# Editing a minibinder against an aphid phosphatase

An arginine lies on a helix of the target, with a histidine and a leucine beside it and a glutamate of the starting binder paired with its charge. The target is dual specificity protein phosphatase 22-B-like isoform X2 from Aphidini, possibly a single domain of it, and the binder has 82 residues. All structures and binding outcomes here are computed predictions, with no measurements behind them.

Target sequence: MDKVIPGLFIGSFRDSKDFAQLESNQITHIISILDAPKKIYQDKKYLCIEAIDSPEQNLIQYFQTCNDFIHKARLKNQNVLIHCLAGMSRSVTIAAAYIMSATTIKLKHVLRLLKACRSISSPNEGFNKQLQYYECNYLLEVGVHHRKKEQD

Starting binder: NKTDKDEENLILIQYLKEAVKKGMEEGLSKDEIEQFKMAVKSLADLIGKDLAEKILKGNMSEETYKELQKKLDEIQEEIESQ

Predicted complex (target, then binder):
Amino acid sequence: MDKVIPGLFIGSFRDSKDFAQLESNQITHIISILDAPKKIYQDKKYLCIEAIDSPEQNLIQYFQTCNDFIHKARLKNQNVLIHCLAGMSRSVTIAAAYIMSATTIKLKHVLRLLKACRSISSPNEGFNKQLQYYECNYLLEVGVHHRKKEQD
Amino acid sequence: NKTDKDEENLILIQYLKEAVKKGMEEGLSKDEIEQFKMAVKSLADLIGKDLAEKILKGNMSEETYKELQKKLDEIQEEIESQ
């Protein structure tokens, strides 16, 4: 698994089952994005998302829920793993949405950061379109939501 | 306890560290320089006014990158030790 920012990791399904990596990276929270996701380790907090790696798959509906799960953990110095099957598309898309929501870094540069940290990072074309839509319609034009988080 | 601003600053620090690495190895494109300067401006109070102004005026020398990298490590350690 690869660390992309402090408290946030991206990995494969193999990484999510690897107890040694989970412990060495102090993973306490797992977002599992699979066809049939299930909780593996009972002592860890899971967010299970049923989704496939297809351009037609709607991931944007999960961005806010995932953002809240990640951000709450990071505020408490707890570490989050986001994984899918290969750690290439679904998990990278969810991480990109969070980083854009938590900062003013533009999508293009968020994806460059994720690619630098995990070289196989490659959201499918549908997920790239959903990230662009999220940037233009939820972050730039609906800044009221973003500003409310910053006031406290 | 960390604040929302501390979490944002840690992400900006990680972004700048990766951008410094790329800048020293192969240089930054015009759009990458623009995003780099925006992140530096957001961290100006933490990295110091003189360093921030130097970067915002376009100084992207190896010496400036190394100075920034050292400062980013210091700030990250301070935030994470709270």

That arginine is the target's R74, and its partner is the binder's E7. Binder helix 1 also lies along target I5, P6, T103, I105 and L113, while helix 2 faces target K106, K108, H109 and R112. Each mutant is built from the best design so far and compared with it. Edited positions always belong to the binder.

## 1. E18->W

If we introduce E18->W, the prediction is tighter binding. The glutamate on helix 1 touches only target L113, whereas tryptophan spreads across R112, L113 and A116. Binder Y15 also reaches target H109, though binder L10 leaves target P6. The broad ring probably helps by covering more surface. This mutant becomes the best design so far.

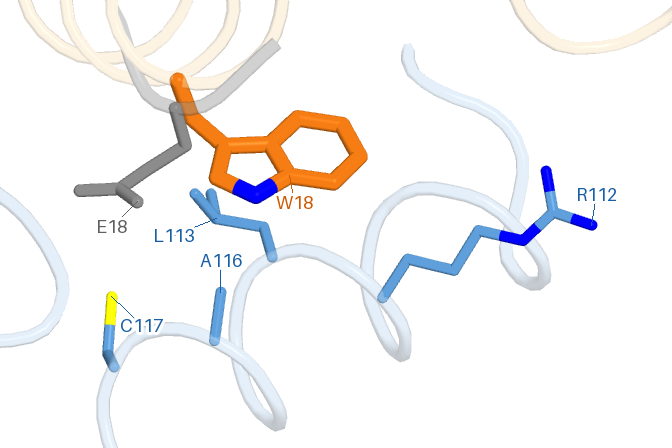
E18->W beside target R112, L113 and A116, with the old side chain gray, the new one orange and target residues blue. Dashes in these pictures mark polar contacts in a single prediction; the description keeps to bonds found in a majority of the models.

## 2. E32->K

Under E32->K, predicted affinity falls sharply. E32, on helix 2, rests against target R112 and forms a salt bridge with it. The mutant cannot be placed reliably, so its contacts are unknown, but a lysine facing an arginine would be expected to turn attraction into repulsion. E32 stays.

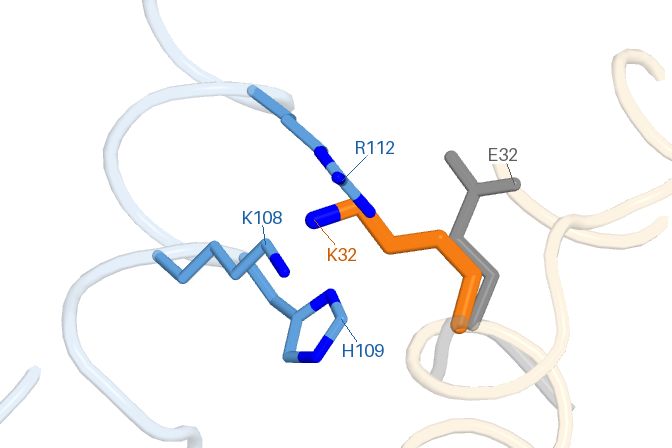
E32->K laid onto the earlier design's pose, near target K108, H109 and R112.

## 3. E7->D

Carrying E7->D, the binder is predicted to bind about as well as the best design so far. The shorter acid keeps the salt bridge to target R74 and the contact with L75, but gives up the packing against H71 and R74. Binder K2 gains hydrogen bonds to the backbone of target R74 and L75, which may compensate. The edit is not kept.

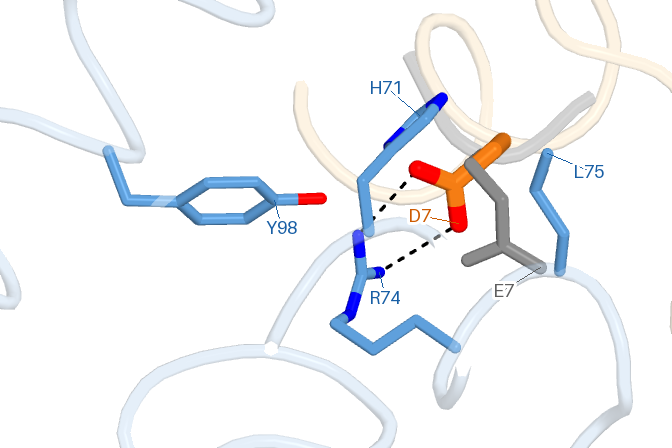
E7->D beside target H71, R74 and L75.

## 4. E80->M

Given E80->M, the model expects essentially unaltered binding. Glutamate and methionine alike only graze target P6 from helix 4, probably too remotely for their chemistry to matter. Contacts added by binder K2 and L10 bring no evident benefit, and E80 remains.

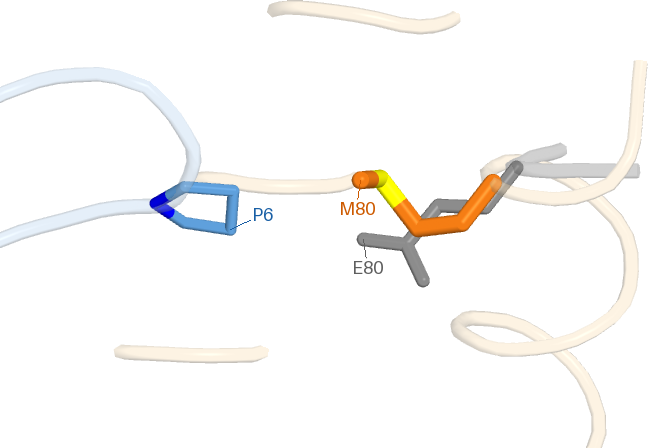
E80->M near target P6.

## 5. E7->L

Predicted binding under E7->L is improved. Leucine lies against target H71, R74 and L75, as glutamate does, but forms no salt bridge. Binder L10 regains target P6, and binder Q14 hydrogen-bonds to the backbone of target V4.

An arginine has a hydrocarbon stem as well as a charged tip. Covering that stem and its neighbours with a nonpolar group appears to be worth more here than pairing the charge. L7 joins W18 in the best design so far.

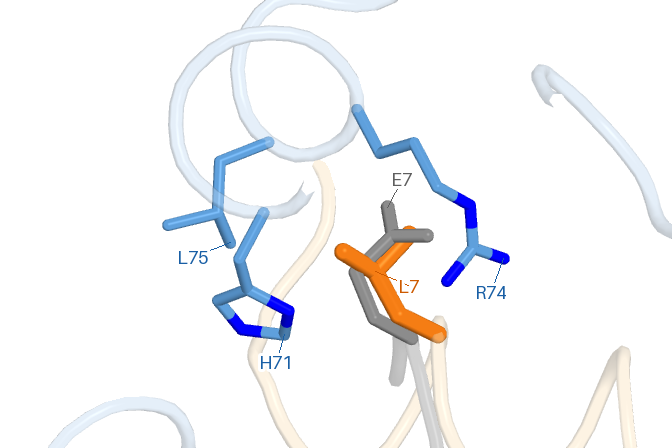
E7->L against target H71, R74 and L75.

## 6. Q35->L

If we introduce Q35->L, we see much looser binding in the model. The glutamine on helix 2 touches target I105 and H109 and hydrogen-bonds to the backbone of K106. Leucine, which has no amide, retains only H109. Binder Y15 also loses target I105 and H109, and binder W18 loses R112, suggesting that the hydrogen bond helps seat the surrounding interface. Q35 is retained.

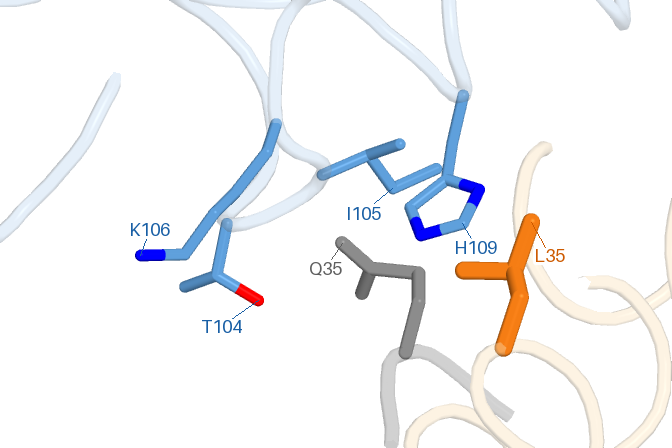
Q35->L beside target I105, K106 and H109.

## 7. L7->R

Under L7->R, the computed affinity drops steeply. The new arginine still touches target R74 and makes a backbone hydrogen bond with it, but brings like charges together and abandons H71 and L75. Binder K2 also loses its hydrogen bond to target N77. Repulsion and poorer packing probably both contribute, and L7 stays.

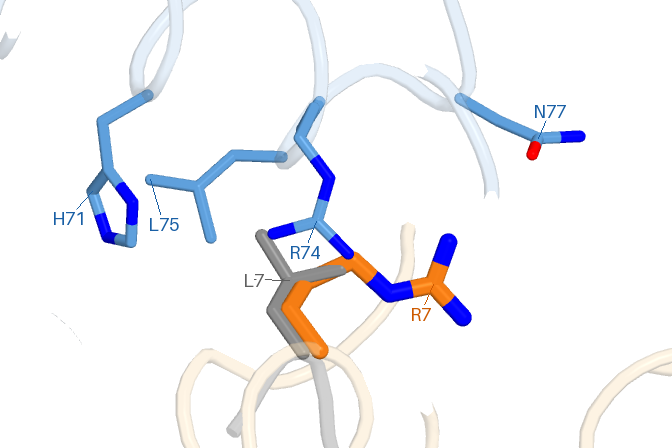
L7->R among target H71, R74, L75 and N77.

## 8. E8->L

Carrying E8->L, the binder is predicted to bind worse than the best design so far. Both side chains rest against target T103 from helix 1, so the contacts do not explain the decline. The swap that helps at position 7 does not transfer to its neighbour, and E8 is kept.

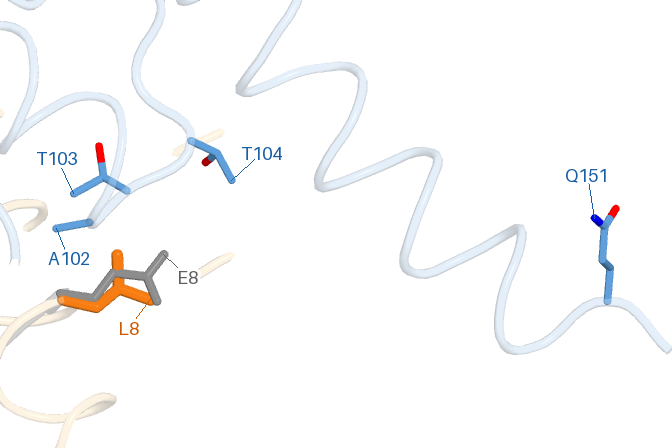
E8->L beside target A102, T103 and T104.

## 9. Q14->E and W18->E

Given Q14->E and W18->E together, the model expects improved binding. Position 14 trades its hydrogen bond to the backbone of target V4 for contact with P6. Position 18, a glutamate once more, exchanges target R112 and A116 for L113, and binder Y15 loses target H109.

The contacts offer no clear explanation. Extra negative charge may suit the basic surface nearby, but neither edit can be credited alone. Both are carried forward, so the best design so far has L7, E14 and E18.

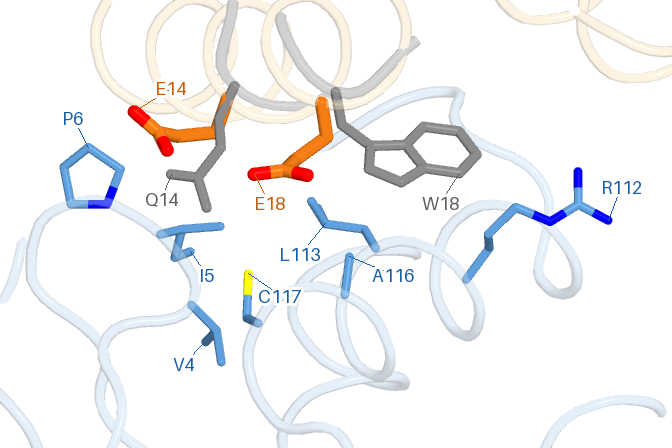
Q14->E and W18->E with target V4, I5, P6, R112, L113 and A116.

## 10. E14->S

Predicted binding under E14->S is preserved. Glutamate lies against target P6, while the small serine only brushes V4, I5, P6 and L113. Neither the charge nor the length of E14 therefore seems essential. With nothing gained, E14 remains.

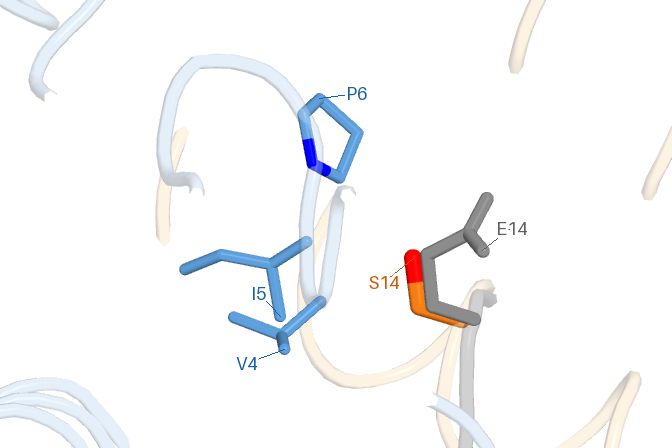
E14->S near target V4, I5 and P6.

## 11. I11->L and E14->G

If we introduce I11->L and E14->G, the prediction is far looser binding. Isoleucine on helix 1 sits among target I5, R74 and T103. Leucine keeps I5 and T103 but exchanges R74 for I99 and A102. Glycine gives up P6 and scarcely reaches L113, and binder L10 loses P6 as well.

Leucine's different branching may fit poorly, or glycine may destabilize the helix. This mutant cannot separate the two, and neither edit is kept.

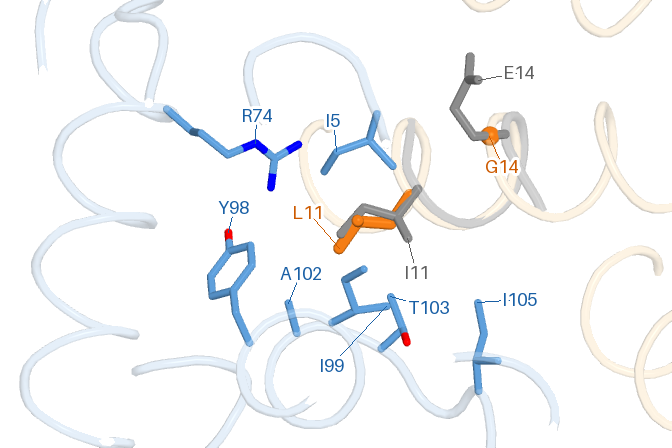
I11->L and E14->G with target I5, R74, I99, A102 and T103.

## 12. L7->T and E32->Y

Under L7->T and E32->Y, the modelled affinity moves downward. Threonine touches target R74 and L75 and makes a backbone hydrogen bond with R74, but misses H71. Tyrosine leans on target R112 without a salt bridge. Either loss could be responsible, and new contacts from binder K2, Y15 and E18 do not appear to make up for them. Both edits are discarded.

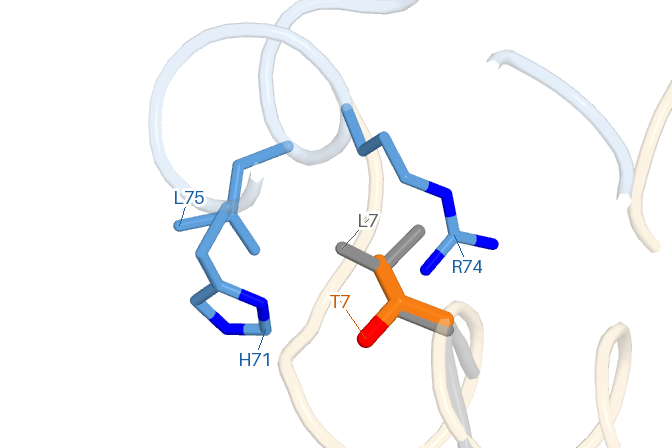
L7->T beside target H71, R74 and L75.

## 13. D31->Y

Carrying D31->Y, the binder is expected to bind much worse than the best design so far. The aspartate on helix 2 forms a salt bridge with target K108 and touches H109. Tyrosine keeps only the H109 contact, which points to the lost charge pair, although the ring's bulk may also matter. D31 stays.

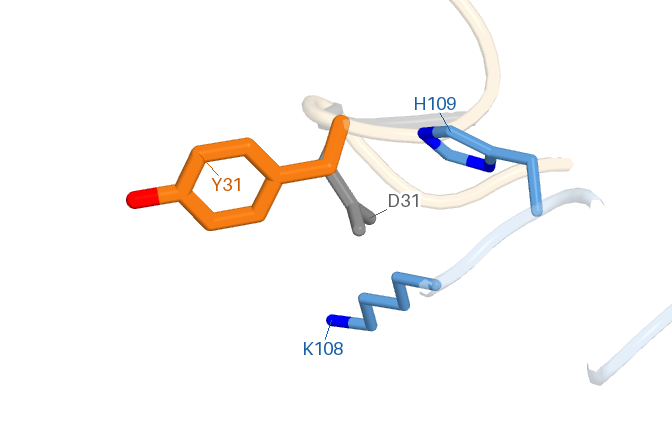
D31->Y facing target K108 and H109.

## 14. E32->R

Given E32->R, the model expects greatly diminished binding. Arginine still lies against target R112, but like charges now meet where the salt bridge was. A new contact between binder E18 and target A116 does not rescue it. Together with the lysine mutant, this suggests that R112 needs an opposite charge here, and E32 is retained.

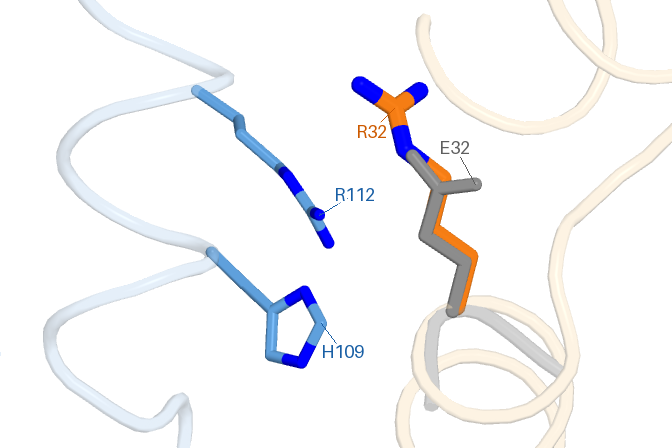
E32->R facing target H109 and R112.

## 15. I11->Y

Predicted binding under I11->Y is severely impaired. No dependable placement emerges for this mutant, so the tyrosine's contacts cannot be described. The space that isoleucine fills between target I5, R74 and T103 is plausibly too tight for a large ring with a polar tip. I11 remains.

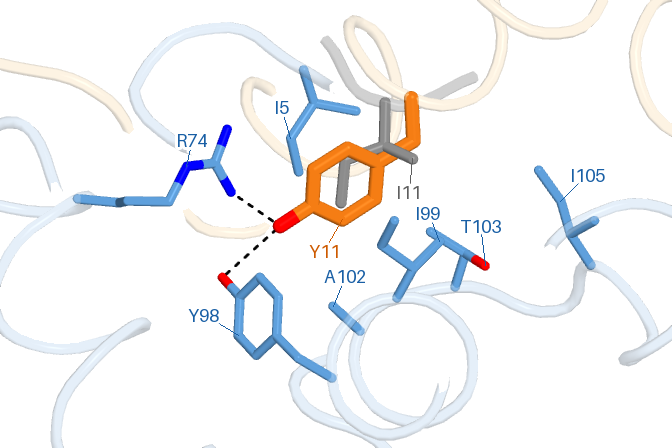
I11->Y among target I5, R74, Y98, I99, A102 and T103.

## 16. D31->H and Q35->N

If we introduce D31->H and Q35->N, the computed result is much weaker binding, with the binder's position left uncertain. Histidine removes the negative charge that pairs with target K108. Asparagine keeps an amide but is one carbon shorter than glutamine, and may fall short of the target's K106 backbone. Either edit could account for the loss, and neither is adopted.

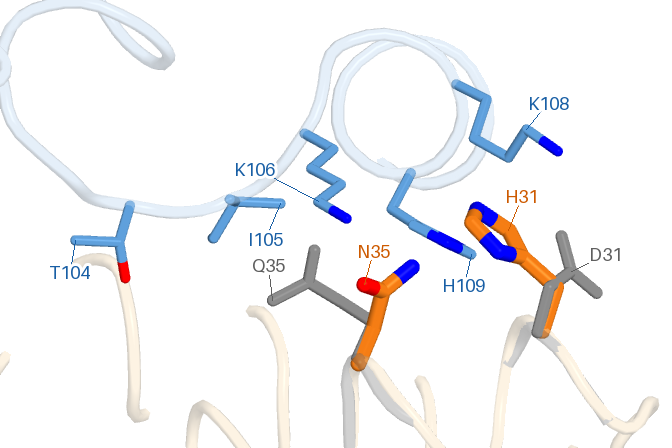
D31->H and Q35->N laid onto the earlier design's pose, near target I105, K106, K108 and H109.

## 17. D31->E

Under D31->E, predicted affinity hardly moves. The longer acid keeps the salt bridge to target K108 while losing contact with H109, and binder E18 picks up target A116. Tyrosine has the opposite pattern, keeping H109 and losing K108, so charge appears to be what counts at position 31. The best design so far keeps D31.

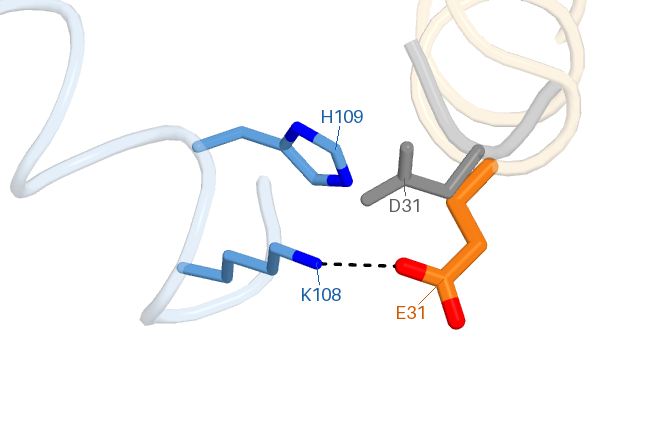
D31->E facing target K108 and H109.

## 18. E62->K

Carrying E62->K, the binder is modelled to bind much like the best design so far. Neither side chain makes a lasting contact with the target from this spot on helix 4. The same charge reversal is costly at position 32, which suggests that location matters more than net charge. The edit is not kept.

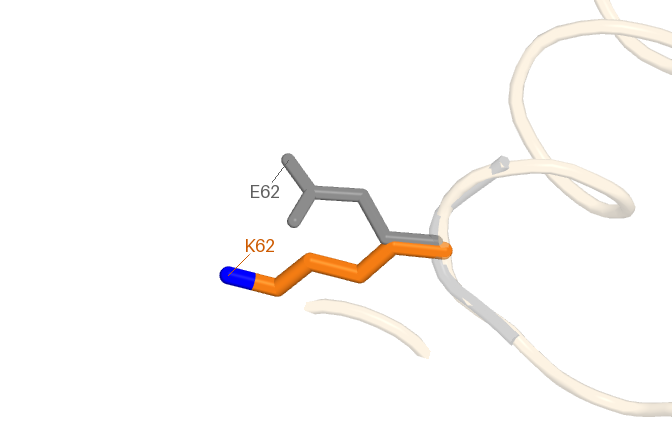
E62->K, with no target residue close enough to be drawn.

## 19. Q76->S

Given Q76->S, the model expects little change in binding. The glutamine on helix 4 only skims target P6, and serine has no persistent contact at all. So faint a contact is apparently dispensable, and the edit is not carried forward.

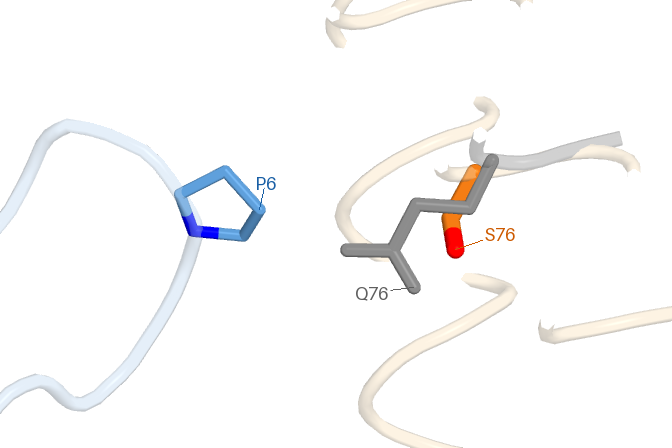
Q76->S near target P6.

## What the target asks of a binder

The best design overall is mutant 9, which is predicted to bind far better than the start, with a confidently modelled interface. It differs from the start only by E7->L and Q14->E, since position 18 has returned to glutamate.

Final binder: NKTDKDLENLILIEYLKEAVKKGMEEGLSKDEIEQFKMAVKSLADLIGKDLAEKILKGNMSEETYKELQKKLDEIQEEIESQ

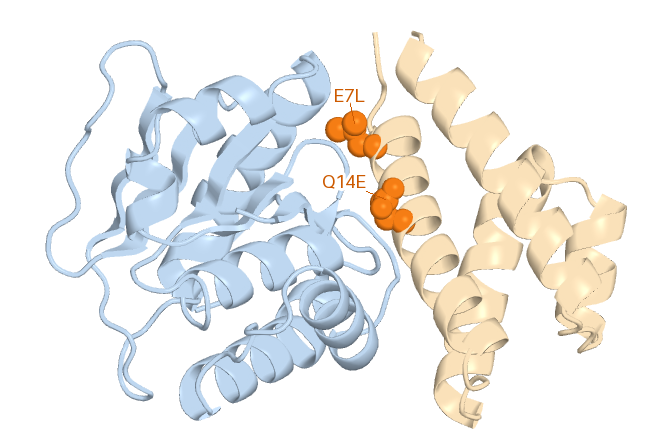
The final complex, with the target pale blue, the binder pale orange and the side chains that differ from the start as orange spheres.

On binder helix 1, the predictions favor medium-sized nonpolar side chains: leucine at position 7 against target H71, R74 and L75, and isoleucine at position 11 among target I5, R74 and T103. Position 8 does better with glutamate than leucine. Position 14 accepts glutamate or serine, while the preference at position 18 is unsettled, because both tryptophan and glutamate appear in mutants with predicted gains.

On helix 2, the predictions favor polar partners: either acid at position 31 for target K108, glutamate at position 32 for target R112, and glutamine at position 35 for the backbone of target K106. The positions tested on helix 4 make little difference.

The changes to avoid, on these predictions, are a positive charge at position 7 or 32, a bulky ring at position 11, loss of the acid at position 31, and a nonpolar replacement for the hydrogen-bonding amide at position 35.